# Designing an antibody Fv against an acyl carrier protein

The target is an acyl carrier protein from Actinomycetes, possibly one domain of a longer chain. Proteins of this family carry growing acyl chains on a flexible arm attached to a conserved serine. The binder is an antibody Fv, a VH and a VL domain. The structures and binding effects described here are computed, plausible perhaps, but not measured.

Target sequence: MDARFSDLIKSVAELPDSFTVLPEHDLKADLDIDSLRLIDVLLAVEDEFGVELEEDALARIETAGDLYVEIEKVAAA

Starting Fv: VH: QVQLVQSGAEVKKPGASVKLSCKASGFTLRFAGVSWVRQAPGQGLEWMGEIKLSNGKTNYAQKFQGRVTITADTSTSTAYMELSSLRSEDTAVYYCARALPDIGGADEGEWRYIIVSWGQGTLVTVSS VL: DIQMTQSPSSLSASVGDKVTITCHASQGISNELAWYQQKPGKAPKPLIYAASNLHSGVPSRFSGGGSGADYTLTISSLQPEDFATYYCQQYDSPPWTFGQGTKVEIK

Structure prediction before any mutation:
């Protein structure tokens, strides 16, 4: 995963810089990113990568890897 | 810092209409909605309706269906609520509130909104 | 419409007391429940969403619990700034409905 993405996740989740975000990490269960924190993540990611995720993409996002895949889909289009 | 600034107090006669404004600053319109909630003097809170800012879709409480119209102008970051055919029981403080979707708890299709901040309220007095 | 019933309607307590307010929904609401604090002449302030999640900046003495149709707001050690009216609100099914409120007064 891109270092910019991992840094944004750690910033919102208030995780230490030494923490390694893995694609299989569940956003809620592993990273403590609840519904409102997830919106903060989405806004930060959209701004950093210059993309806008569709609302239906939100249903496909459970892990950090899922979110990264959705960003890549929009960036490739 | 999100701020919702509402228009000033209104005094109306029965049968008139009122249109209130709610200007948002300090946040993006992404995913956001605006809810309108009123509170009659000495009473509790009553949800009136909401608007999704991204597409203008509204949802109204049945009690207000036909009398309430909620709109938004995204270019000015301002939501509006118009209530027609006013009666004395419409005397209340009217709040606008910023809402964000409950992504983790929602069924696909319709977002359920969590209110995250409130405007200062606008007193509307309806008297003869 | 989902009816929300709070208990008690009012209470008096001393600084340092543990205060518990209950909220009963007329049907299960799947933890889609919020709590608000309102002081006289002020707008409501969000406290809790999703039954138990504290909003940012809310003191840790506030906690939420419950499931199904029955929920609680607890203030573990009441402070002078906590006297207010508290409202629960469901956001499971429209229209989004509020409890009638619980007024907390300091003795």
């Amino acid at each position: 995963m891109d270092a910019r993405f991992s840094d944004l996740i750690k910033s919102v989740a208030e995780l230490p810089d030494s923490f390694t975000v893995l694609p299989e990490h569940d956003l809620k269960a592993d990273l403590d990113i609840d519904s409102l924190r997830l919106i903060d993540v989405l806004l930060a990611v959209e701004d950093e990568f210059g993309v806008e995720l569709e609302e239906d993409a939100l249903a496909r996002i459970e892990t950090a890897g899922d979110l990264y895949v959705e960003i890549e889909k929009v960036a490739a289009a | 810092q999100v701020q919702l600034v509402q228009s000033g107090a209104e005094v109306k006669k029965p049968g008139a209409s009122v249109k209130l404004s709610c200007k948002a600053s300090g946040f993006t319109l992404r995913f956001a909605g605006v809810s309108w909630v009123r509170q009659a003097p000495g009473q509790g809170l009553e949800w009136m309706g909401e608007i999704k800012l991204s597409n203008g879709k509204t949802n109204y409480a049945q009690k207000f269906q036909g009398r309430v119209t909620i709109t938004a102008d995204t270019s000015t970051s301002t939501a509006y609520m118009e209530l027609s055919s006013l009666r004395s029981e419409d005397t209340a403080v009217y709040y606008c509130a910023r809402a964000l979707p409950d992504i983790g708890g929602a069924d696909e299709g319709e977002w359920r909104y969590i209110i995250v901040s409130w405007g200062q309220g606008t007193l509307v007095t309806v008297s003869s | 419409d989902i009816q929300m019933t709070q208990s008690p309607s009012s209470l008096s307590a001393s600084v340092g007391d543990k205060v518990t307010i209950t909220c009963h929904a007329s049907q299960g609401i799947s933890n889609e429940l919020a709590w608000y604090q309102q002081k006289p002449g002020k707008a409501p302030k969000p406290l809790i969403y999703a039954a138990s999640n504290l909003h940012s900046g809310v003191p840790s003495r506030f906690s939420g619990g419950g499931s199904g149709a029955d929920y609680t707001l607890t203030i573990s050690s009441l402070q002078p700034e906590d006297f207010a009216t508290y409202y629960c609100q469901q956001y499971d099914s429209p229209p989004w409905t509020f409890g009638q409120g619980t007024k907390v007064e300091i003795k």

Residues are numbered sequentially along each chain shown. Binder residues carry the prefix H: or L:, and target residues are introduced as such.

The site is a largely helical surface with two characters. Target Leu36, Ile39, Leu42, Leu43 and Leu58 offer greasy packing, while target Asp34, Glu46, Glu52, Glu55 and Asp56 make the surroundings acidic. Target Lys28 is a lone positive charge near one edge. In the starting model the heavy chain does most of the work. H:Arg30 and H:Phe31 in CDR-H1 reach the Leu43 side, H:Lys52 in CDR-H2 pairs with target Glu55, and the long CDR-H3 covers the middle. The light chain contributes L:Tyr49.

## 1. H:Ile114Leu

This mutation sits late in CDR-H3, and the design falls far behind the parent sequence in the prediction. In the parent, H:Ile114 packs on target Leu36. With leucine, the model finds no dependable placement for the binder, so there are no new contacts to compare. Leucine is as large and as greasy as isoleucine, which suggests that side-chain shape matters here. The parent sequence stays as it was.

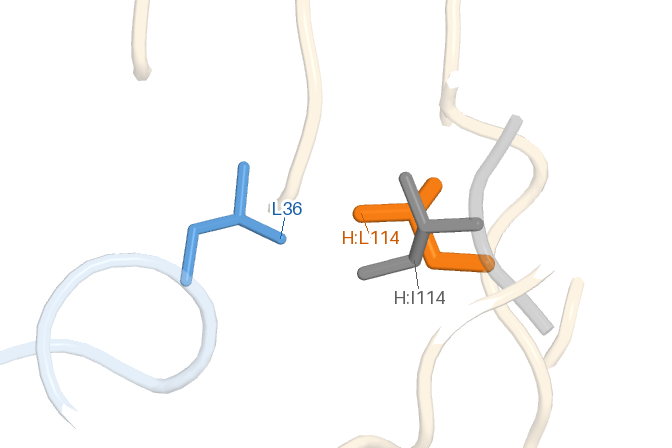
Close-up of H:Ile114Leu beside target Leu36, with the old side chain in gray, the new one in orange and the target residue in blue. In every panel, a dashed line is a polar contact in that particular model; the text goes by what most predictions agree on, which may be fewer bonds.

## 2. H:Ile114Val

The same position now takes valine, and predicted affinity is again much lower. Valine keeps the branched shape of isoleucine but is slightly smaller. The packing of H:Ile114 on target Leu36 is once more replaced by a pose too uncertain to read. Lost size may contribute, but the contacts cannot settle it. The parent sequence is retained.

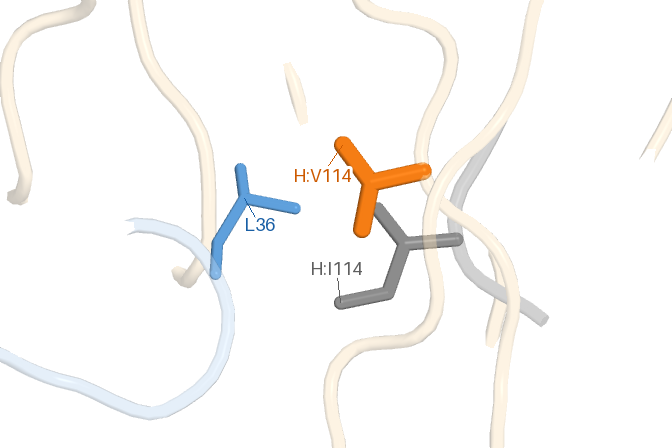
Close-up of H:Ile114Val and target Leu36.

## 3. L:Tyr49Phe

This mutation removes a single hydroxyl from a framework residue next to CDR-L2, and it is predicted to stabilize the complex. L:Tyr49 hydrogen-bonds to target Asp34 and packs on target Asp34 and Leu36. L:Phe49 gives up the hydrogen bond and keeps all the packing. A likely reading is that the bond earns too little to repay burying a polar group beside Leu36. This design becomes the parent sequence.

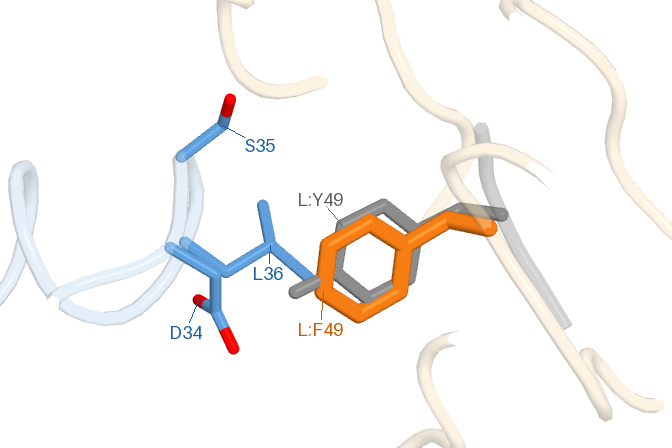
Close-up of L:Tyr49Phe with target Asp34, Ser35 and Leu36.

## 4. H:Glu108Pro

In the middle of CDR-H3, proline replaces glutamate, and the design comes out ahead in the prediction. H:Glu108 makes no lasting contact with the target, whereas H:Pro108 packs on target Glu55 and Ala59. That new packing is a plausible source of the gain, though not a proven one, because the neighbors move too. H:Trp111 also reaches Ala59, and H:Ile103 gains a backbone hydrogen bond to target Lys28, while H:Arg30 loses its contact with target Glu52. The mutation is carried forward.

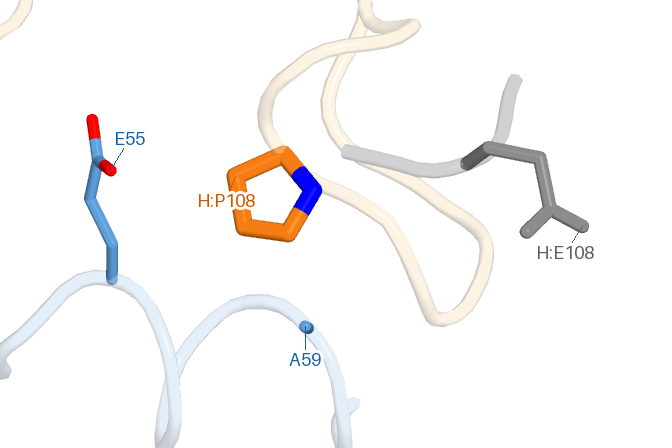
Close-up of H:Glu108Pro with target Glu55 and Ala59, the old binder laid onto the new pose.

## 5. H:Ile103Phe, H:Ile114Glu and L:Phe49Tyr

Three mutations arrive together, and the design drops far behind. In the parent, H:Ile103 packs on target Ile39 and Leu58 and its backbone hydrogen-bonds to target Lys28. H:Ile114 packs on target Leu36, and L:Phe49 on target Asp34 and Leu36. None of the replacements has a trustworthy modelled position. A charged glutamate in place of a greasy residue facing Leu36 looks like a poor match, but the three effects cannot be separated. The parent sequence is unchanged.

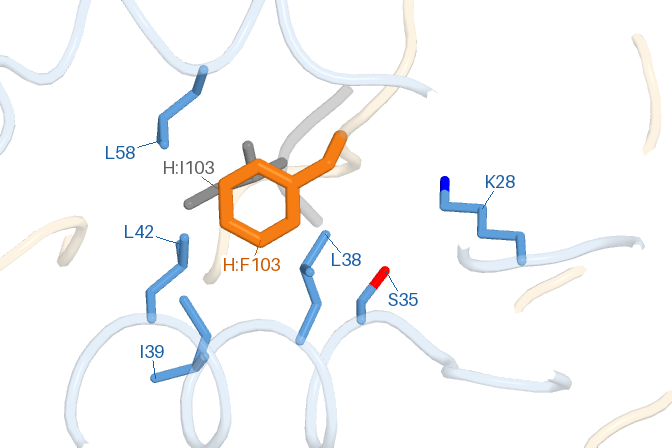
Close-up of H:Ile103Phe with target Lys28, Ser35, Leu38, Ile39, Leu42 and Leu58.

## 6. L:Asn53Thr

This mutation in CDR-L2 is predicted to destabilize the complex. L:Asn53 only grazes target Asp34, while L:Thr53 packs against it. The local contact therefore improves even as the prediction worsens. Elsewhere, H:Pro108 and H:Trp111 both lose their packing on target Ala59, which may be the cost, although nothing in the contacts links the two changes directly. The parent sequence stands.

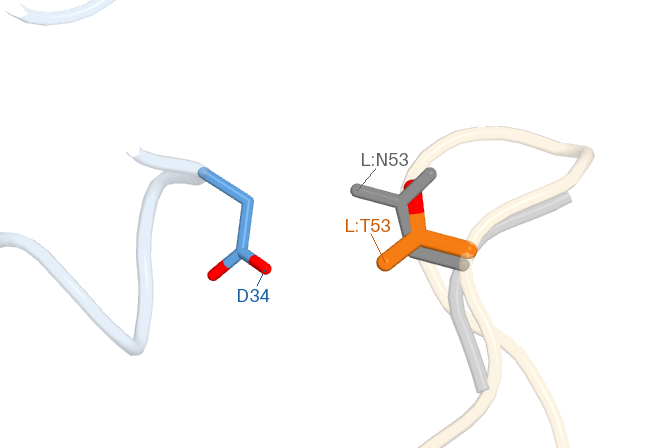
Close-up of L:Asn53Thr and target Asp34.

## 7. H:Ala106Ser, L:Phe49Met and L:Asn53Tyr

With these three mutations, predicted affinity is much lower. The whole binder shifts on the target. L:Met49 packs on target Leu36 and Ile39 but leaves Asp34, and L:Tyr53 finds target Leu36 and Arg37. H:Ser106 loses even the marginal touch on target Ala59 that H:Ala106 had. The shift also costs H:Asp102 its salt bridge with target Lys28, an attraction between opposite charges whose loss probably hurts. No single mutation can be blamed, and the parent sequence remains.

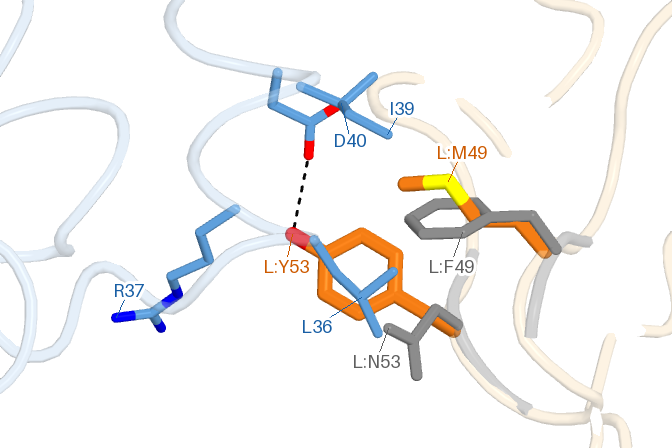
Close-up of L:Phe49Met and L:Asn53Tyr with target Leu36, Arg37, Ile39 and Asp40, the old binder laid onto the new pose.

## 8. H:Pro108Trp

Tryptophan at this CDR-H3 position puts the design behind the parent sequence. H:Pro108 packs on target Glu55 and Ala59. H:Trp108 keeps Ala59 and swaps Glu55 for target Leu58, a reasonable greasy partner. Around it, however, H:Leu100 loses target Ile39, H:Asp102 loses its packing on target Ser35, and H:Ser54 loses a hydrogen bond to Glu55. The bulk of tryptophan may be disturbing its neighbors. The proline is kept.

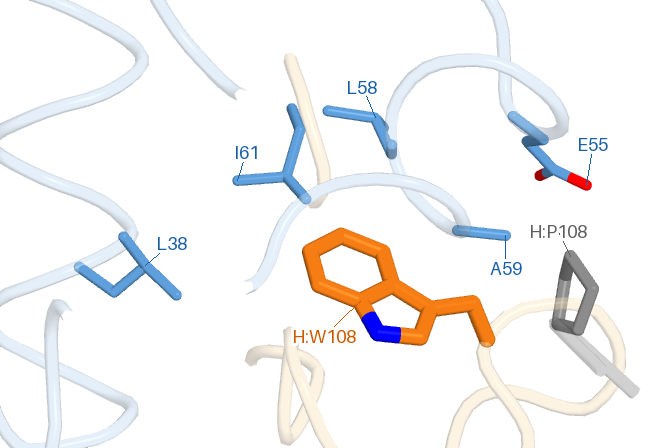
Close-up of H:Pro108Trp with target Leu38, Glu55, Leu58, Ala59 and Ile61.

## 9. H:Asp102Glu, H:Ile103Leu and H:Gly104Tyr

Three adjacent CDR-H3 residues change at once, and the design comes out ahead. H:Gly104 has hardly any contact with target Lys28. H:Tyr104 packs on target Leu27, Lys28, Asp34, Ser35 and Leu38, and its side chain hydrogen-bonds to the backbone of Lys28 and Ile33. Meanwhile H:Glu102 keeps the hydrogen bond to Ser35 but loses the salt bridge with Lys28, and H:Leu103 retains only its packing on target Ile39. The large aromatic side chain is the obvious candidate for the gain, yet this design does not isolate it. All three mutations enter the parent sequence.

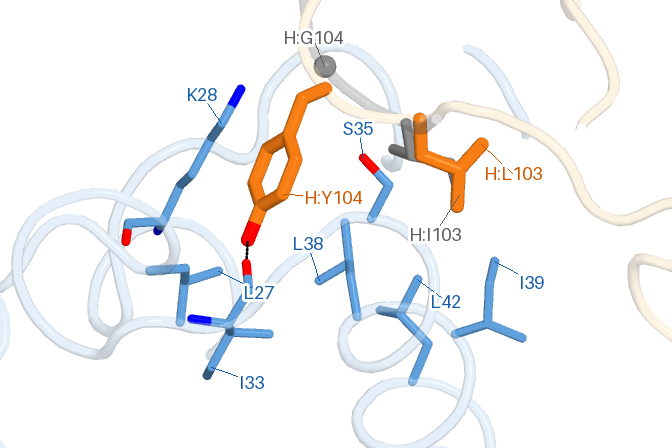
Close-up of H:Gly104Tyr and H:Ile103Leu with target Leu27, Lys28, Ile33, Ser35, Leu38, Ile39 and Leu42.

## 10. L:Asn53Ile

Isoleucine in CDR-L2 leaves predicted affinity essentially unchanged. L:Asn53 grazes target Asp34, and L:Ile53 packs on it, while H:Thr28 picks up packing on target Leu43. A greasy side chain against a charged aspartate probably has little to offer. The parent sequence keeps its asparagine.

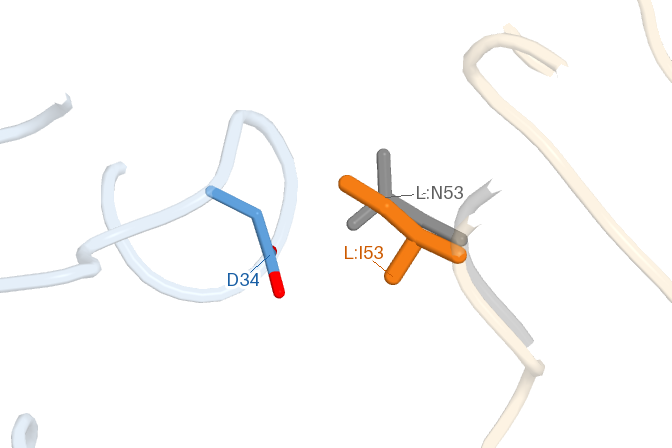
Close-up of L:Asn53Ile and target Asp34.

## 11. H:Pro108Glu

This mutation restores the original glutamate, now within the newer CDR-H3, and the prediction barely moves. H:Pro108 packs on target Glu55, Asp56 and Ala59, and H:Glu108 keeps the first two. Whatever proline gained in the earlier background is not evident in this one. Like charges facing each other would be expected to cost something, but no clear penalty appears. Proline stays.

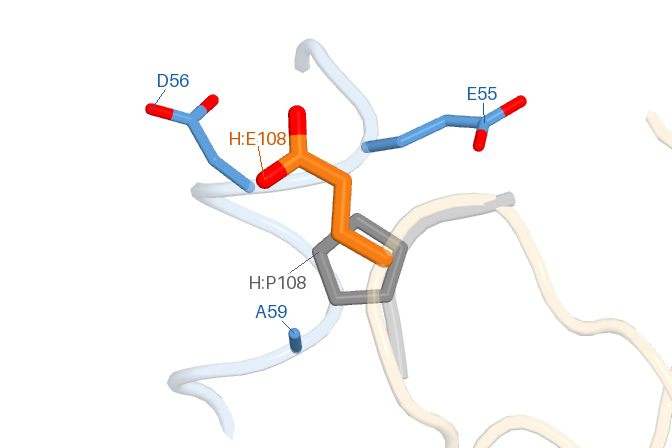
Close-up of H:Pro108Glu with target Glu55, Asp56 and Ala59.

## 12. H:Pro101Ile

Near the start of CDR-H3, this mutation is predicted to destabilize the complex. H:Pro101 packs on target Ile39, which H:Ile101 scarcely meets. H:Arg30 also loses its packing on target Leu43. New contacts from H:Leu103 to target Leu38 and Leu58, and from H:Trp111 to target Glu55, do not make up the difference. Since isoleucine is itself greasy, the problem is more likely fit than polarity. The parent sequence holds.

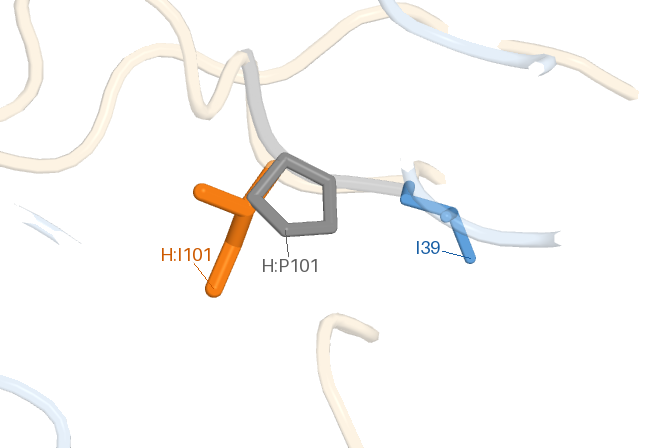
Close-up of H:Pro101Ile and target Ile39.

## 13. H:Tyr104Glu

Glutamate replaces the tyrosine alone, and the design lands behind. H:Glu104 packs on target Lys28 and forms a salt bridge with it, a sensible pairing of charges. It gives up the packing on target Leu27, Asp34, Ser35 and Leu38 and the hydrogen bonds to the backbone of Lys28 and Ile33. One charge pair apparently does not replace a broad aromatic contact. Tyrosine remains in the parent sequence.

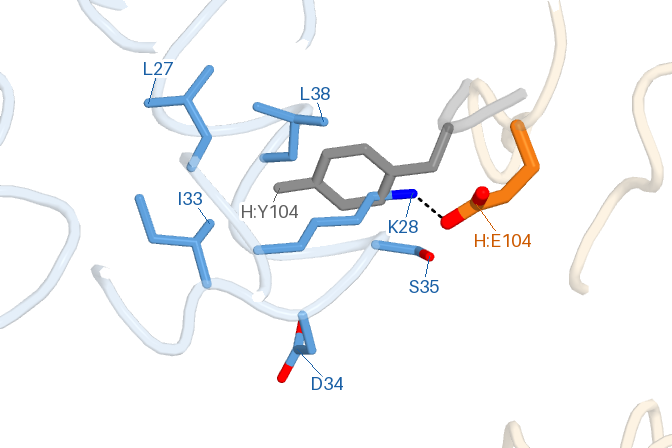
Close-up of H:Tyr104Glu with target Leu27, Lys28, Ile33, Asp34, Ser35 and Leu38.

## 14. H:Phe31Trp, H:Ala106Val and H:Trp111Tyr

This trio leaves the design far behind the parent sequence. H:Phe31 packs on target Ile39, Leu42, Leu43 and Leu58, but H:Trp31 keeps only Leu42 and adds target Glu46. H:Tyr111 exchanges the packing of H:Trp111 on target Glu55 for a hydrogen bond to it, and H:Val106 touches target Ala59 as lightly as alanine did. The lost greasy packing at position 31 may weigh most, though the mutations were not tested separately. None is adopted.

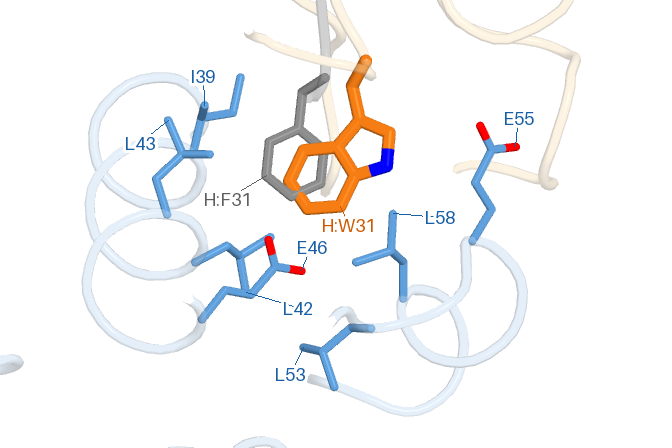
Close-up of H:Phe31Trp with target Ile39, Leu42, Leu43, Glu46, Leu53, Glu55 and Leu58.

## 15. H:Arg30Leu

Replacing this CDR-H1 arginine is predicted to destabilize the complex strongly. H:Arg30 forms a salt bridge with target Glu46, hydrogen-bonds to the backbone of target Leu53 and packs on target Leu43 and Glu52. H:Leu30 has no lasting contact at all, and H:Phe31 loses target Leu42 and Leu43 as well. An uncharged side chain cannot answer the acidic Glu46, which likely explains much of the drop. Arginine is retained.

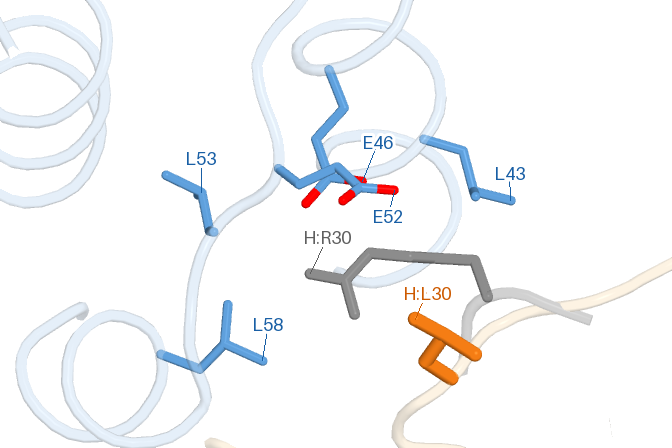
Close-up of H:Arg30Leu with target Leu43, Glu46, Glu52, Leu53 and Leu58.

## 16. H:Pro108Ala

Alanine at this position makes no real difference to predicted affinity. H:Ala108 still packs on target Glu55 and Asp56 and loses only Ala59. The contact with Ala59 therefore seems to add little in this background. The parent sequence carries on with proline.

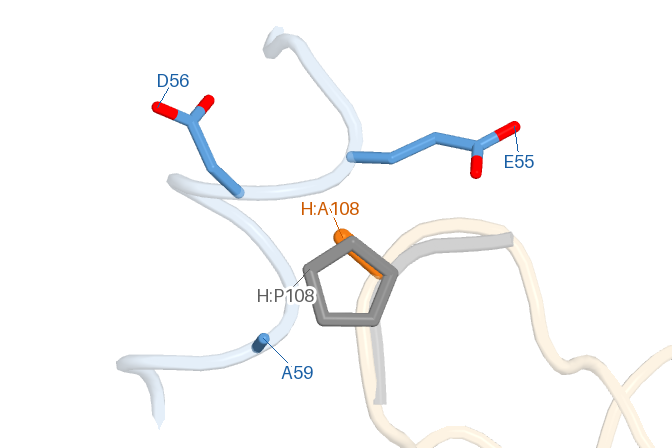
Close-up of H:Pro108Ala with target Glu55, Asp56 and Ala59.

## 17. H:Tyr104Ala

Cutting the tyrosine back to alanine sends the design far behind in the prediction. H:Ala104 merely brushes target Lys28, so the packing and both hydrogen bonds of H:Tyr104 disappear. H:Lys52 also loses its salt bridge with target Glu55, and H:Arg30 its packing on target Leu43. The simplest inference is that alanine is too small to fill the space. The parent sequence keeps H:Tyr104.

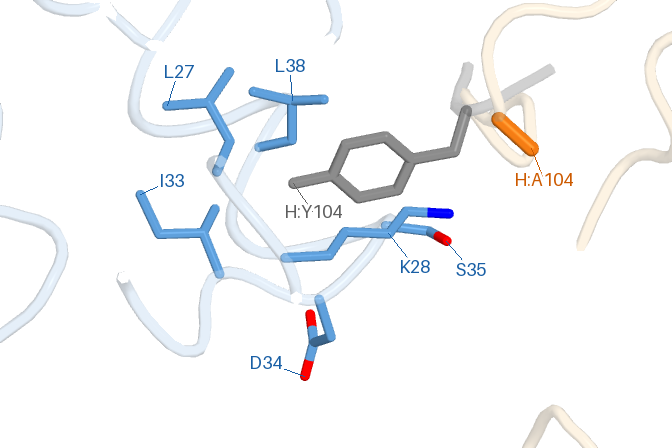
Close-up of H:Tyr104Ala with target Leu27, Lys28, Ile33, Asp34, Ser35 and Leu38.

## The resulting design

The best design overall is the one carried forward from design 9. It differs from the start by L:Tyr49Phe, H:Asp102Glu, H:Ile103Leu, H:Gly104Tyr and H:Glu108Pro, and its predicted affinity is far higher than that of the starting Fv.

Final Fv: VH: QVQLVQSGAEVKKPGASVKLSCKASGFTLRFAGVSWVRQAPGQGLEWMGEIKLSNGKTNYAQKFQGRVTITADTSTSTAYMELSSLRSEDTAVYYCARALPELYGADPGEWRYIIVSWGQGTLVTVSS VL: DIQMTQSPSSLSASVGDKVTITCHASQGISNELAWYQQKPGKAPKPLIFAASNLHSGVPSRFSGGGSGADYTLTISSLQPEDFATYYCQQYDSPPWTFGQGTKVEIK

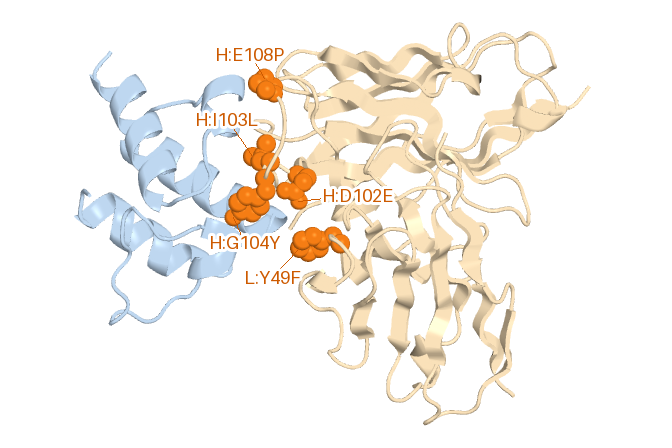
The whole final complex, with the target in pale blue, the binder in pale orange and the side chains that differ from the start as orange spheres.

## What this target wants from a binder

The predictions favor a positive charge at H:30, where arginine meets target Glu46; leucine there fares far worse. They also favor a large aromatic at H:104. Tyrosine beats both glutamate and alanine when changed alone, so filling the space around target Lys28, Ser35 and Leu38 appears to matter more than pairing with the lysine.

The greasy center asks for close fit as well as hydrophobicity. Isoleucine at H:114, against target Leu36, outranks even leucine and valine, and proline at H:101 outranks isoleucine against target Ile39. Phenylalanine at H:31 looks well suited to the leucine-rich patch, but its replacement was tested only alongside other mutations. At L:49, phenylalanine is preferred to tyrosine in the one direct comparison; methionine appeared only in a combination.

Other positions are more forgiving or less clear. At H:108, proline, alanine and glutamate are nearly equivalent in the final background, while tryptophan fared worse in an earlier one. At L:53, packing on target Asp34 brings no predicted benefit, whether from threonine or isoleucine. The separate roles of H:Glu102 and H:Leu103 remain unresolved. What the predictions advise against is losing the charge at H:30, shrinking H:104, or disturbing the close-fitting residues at H:101 and H:114.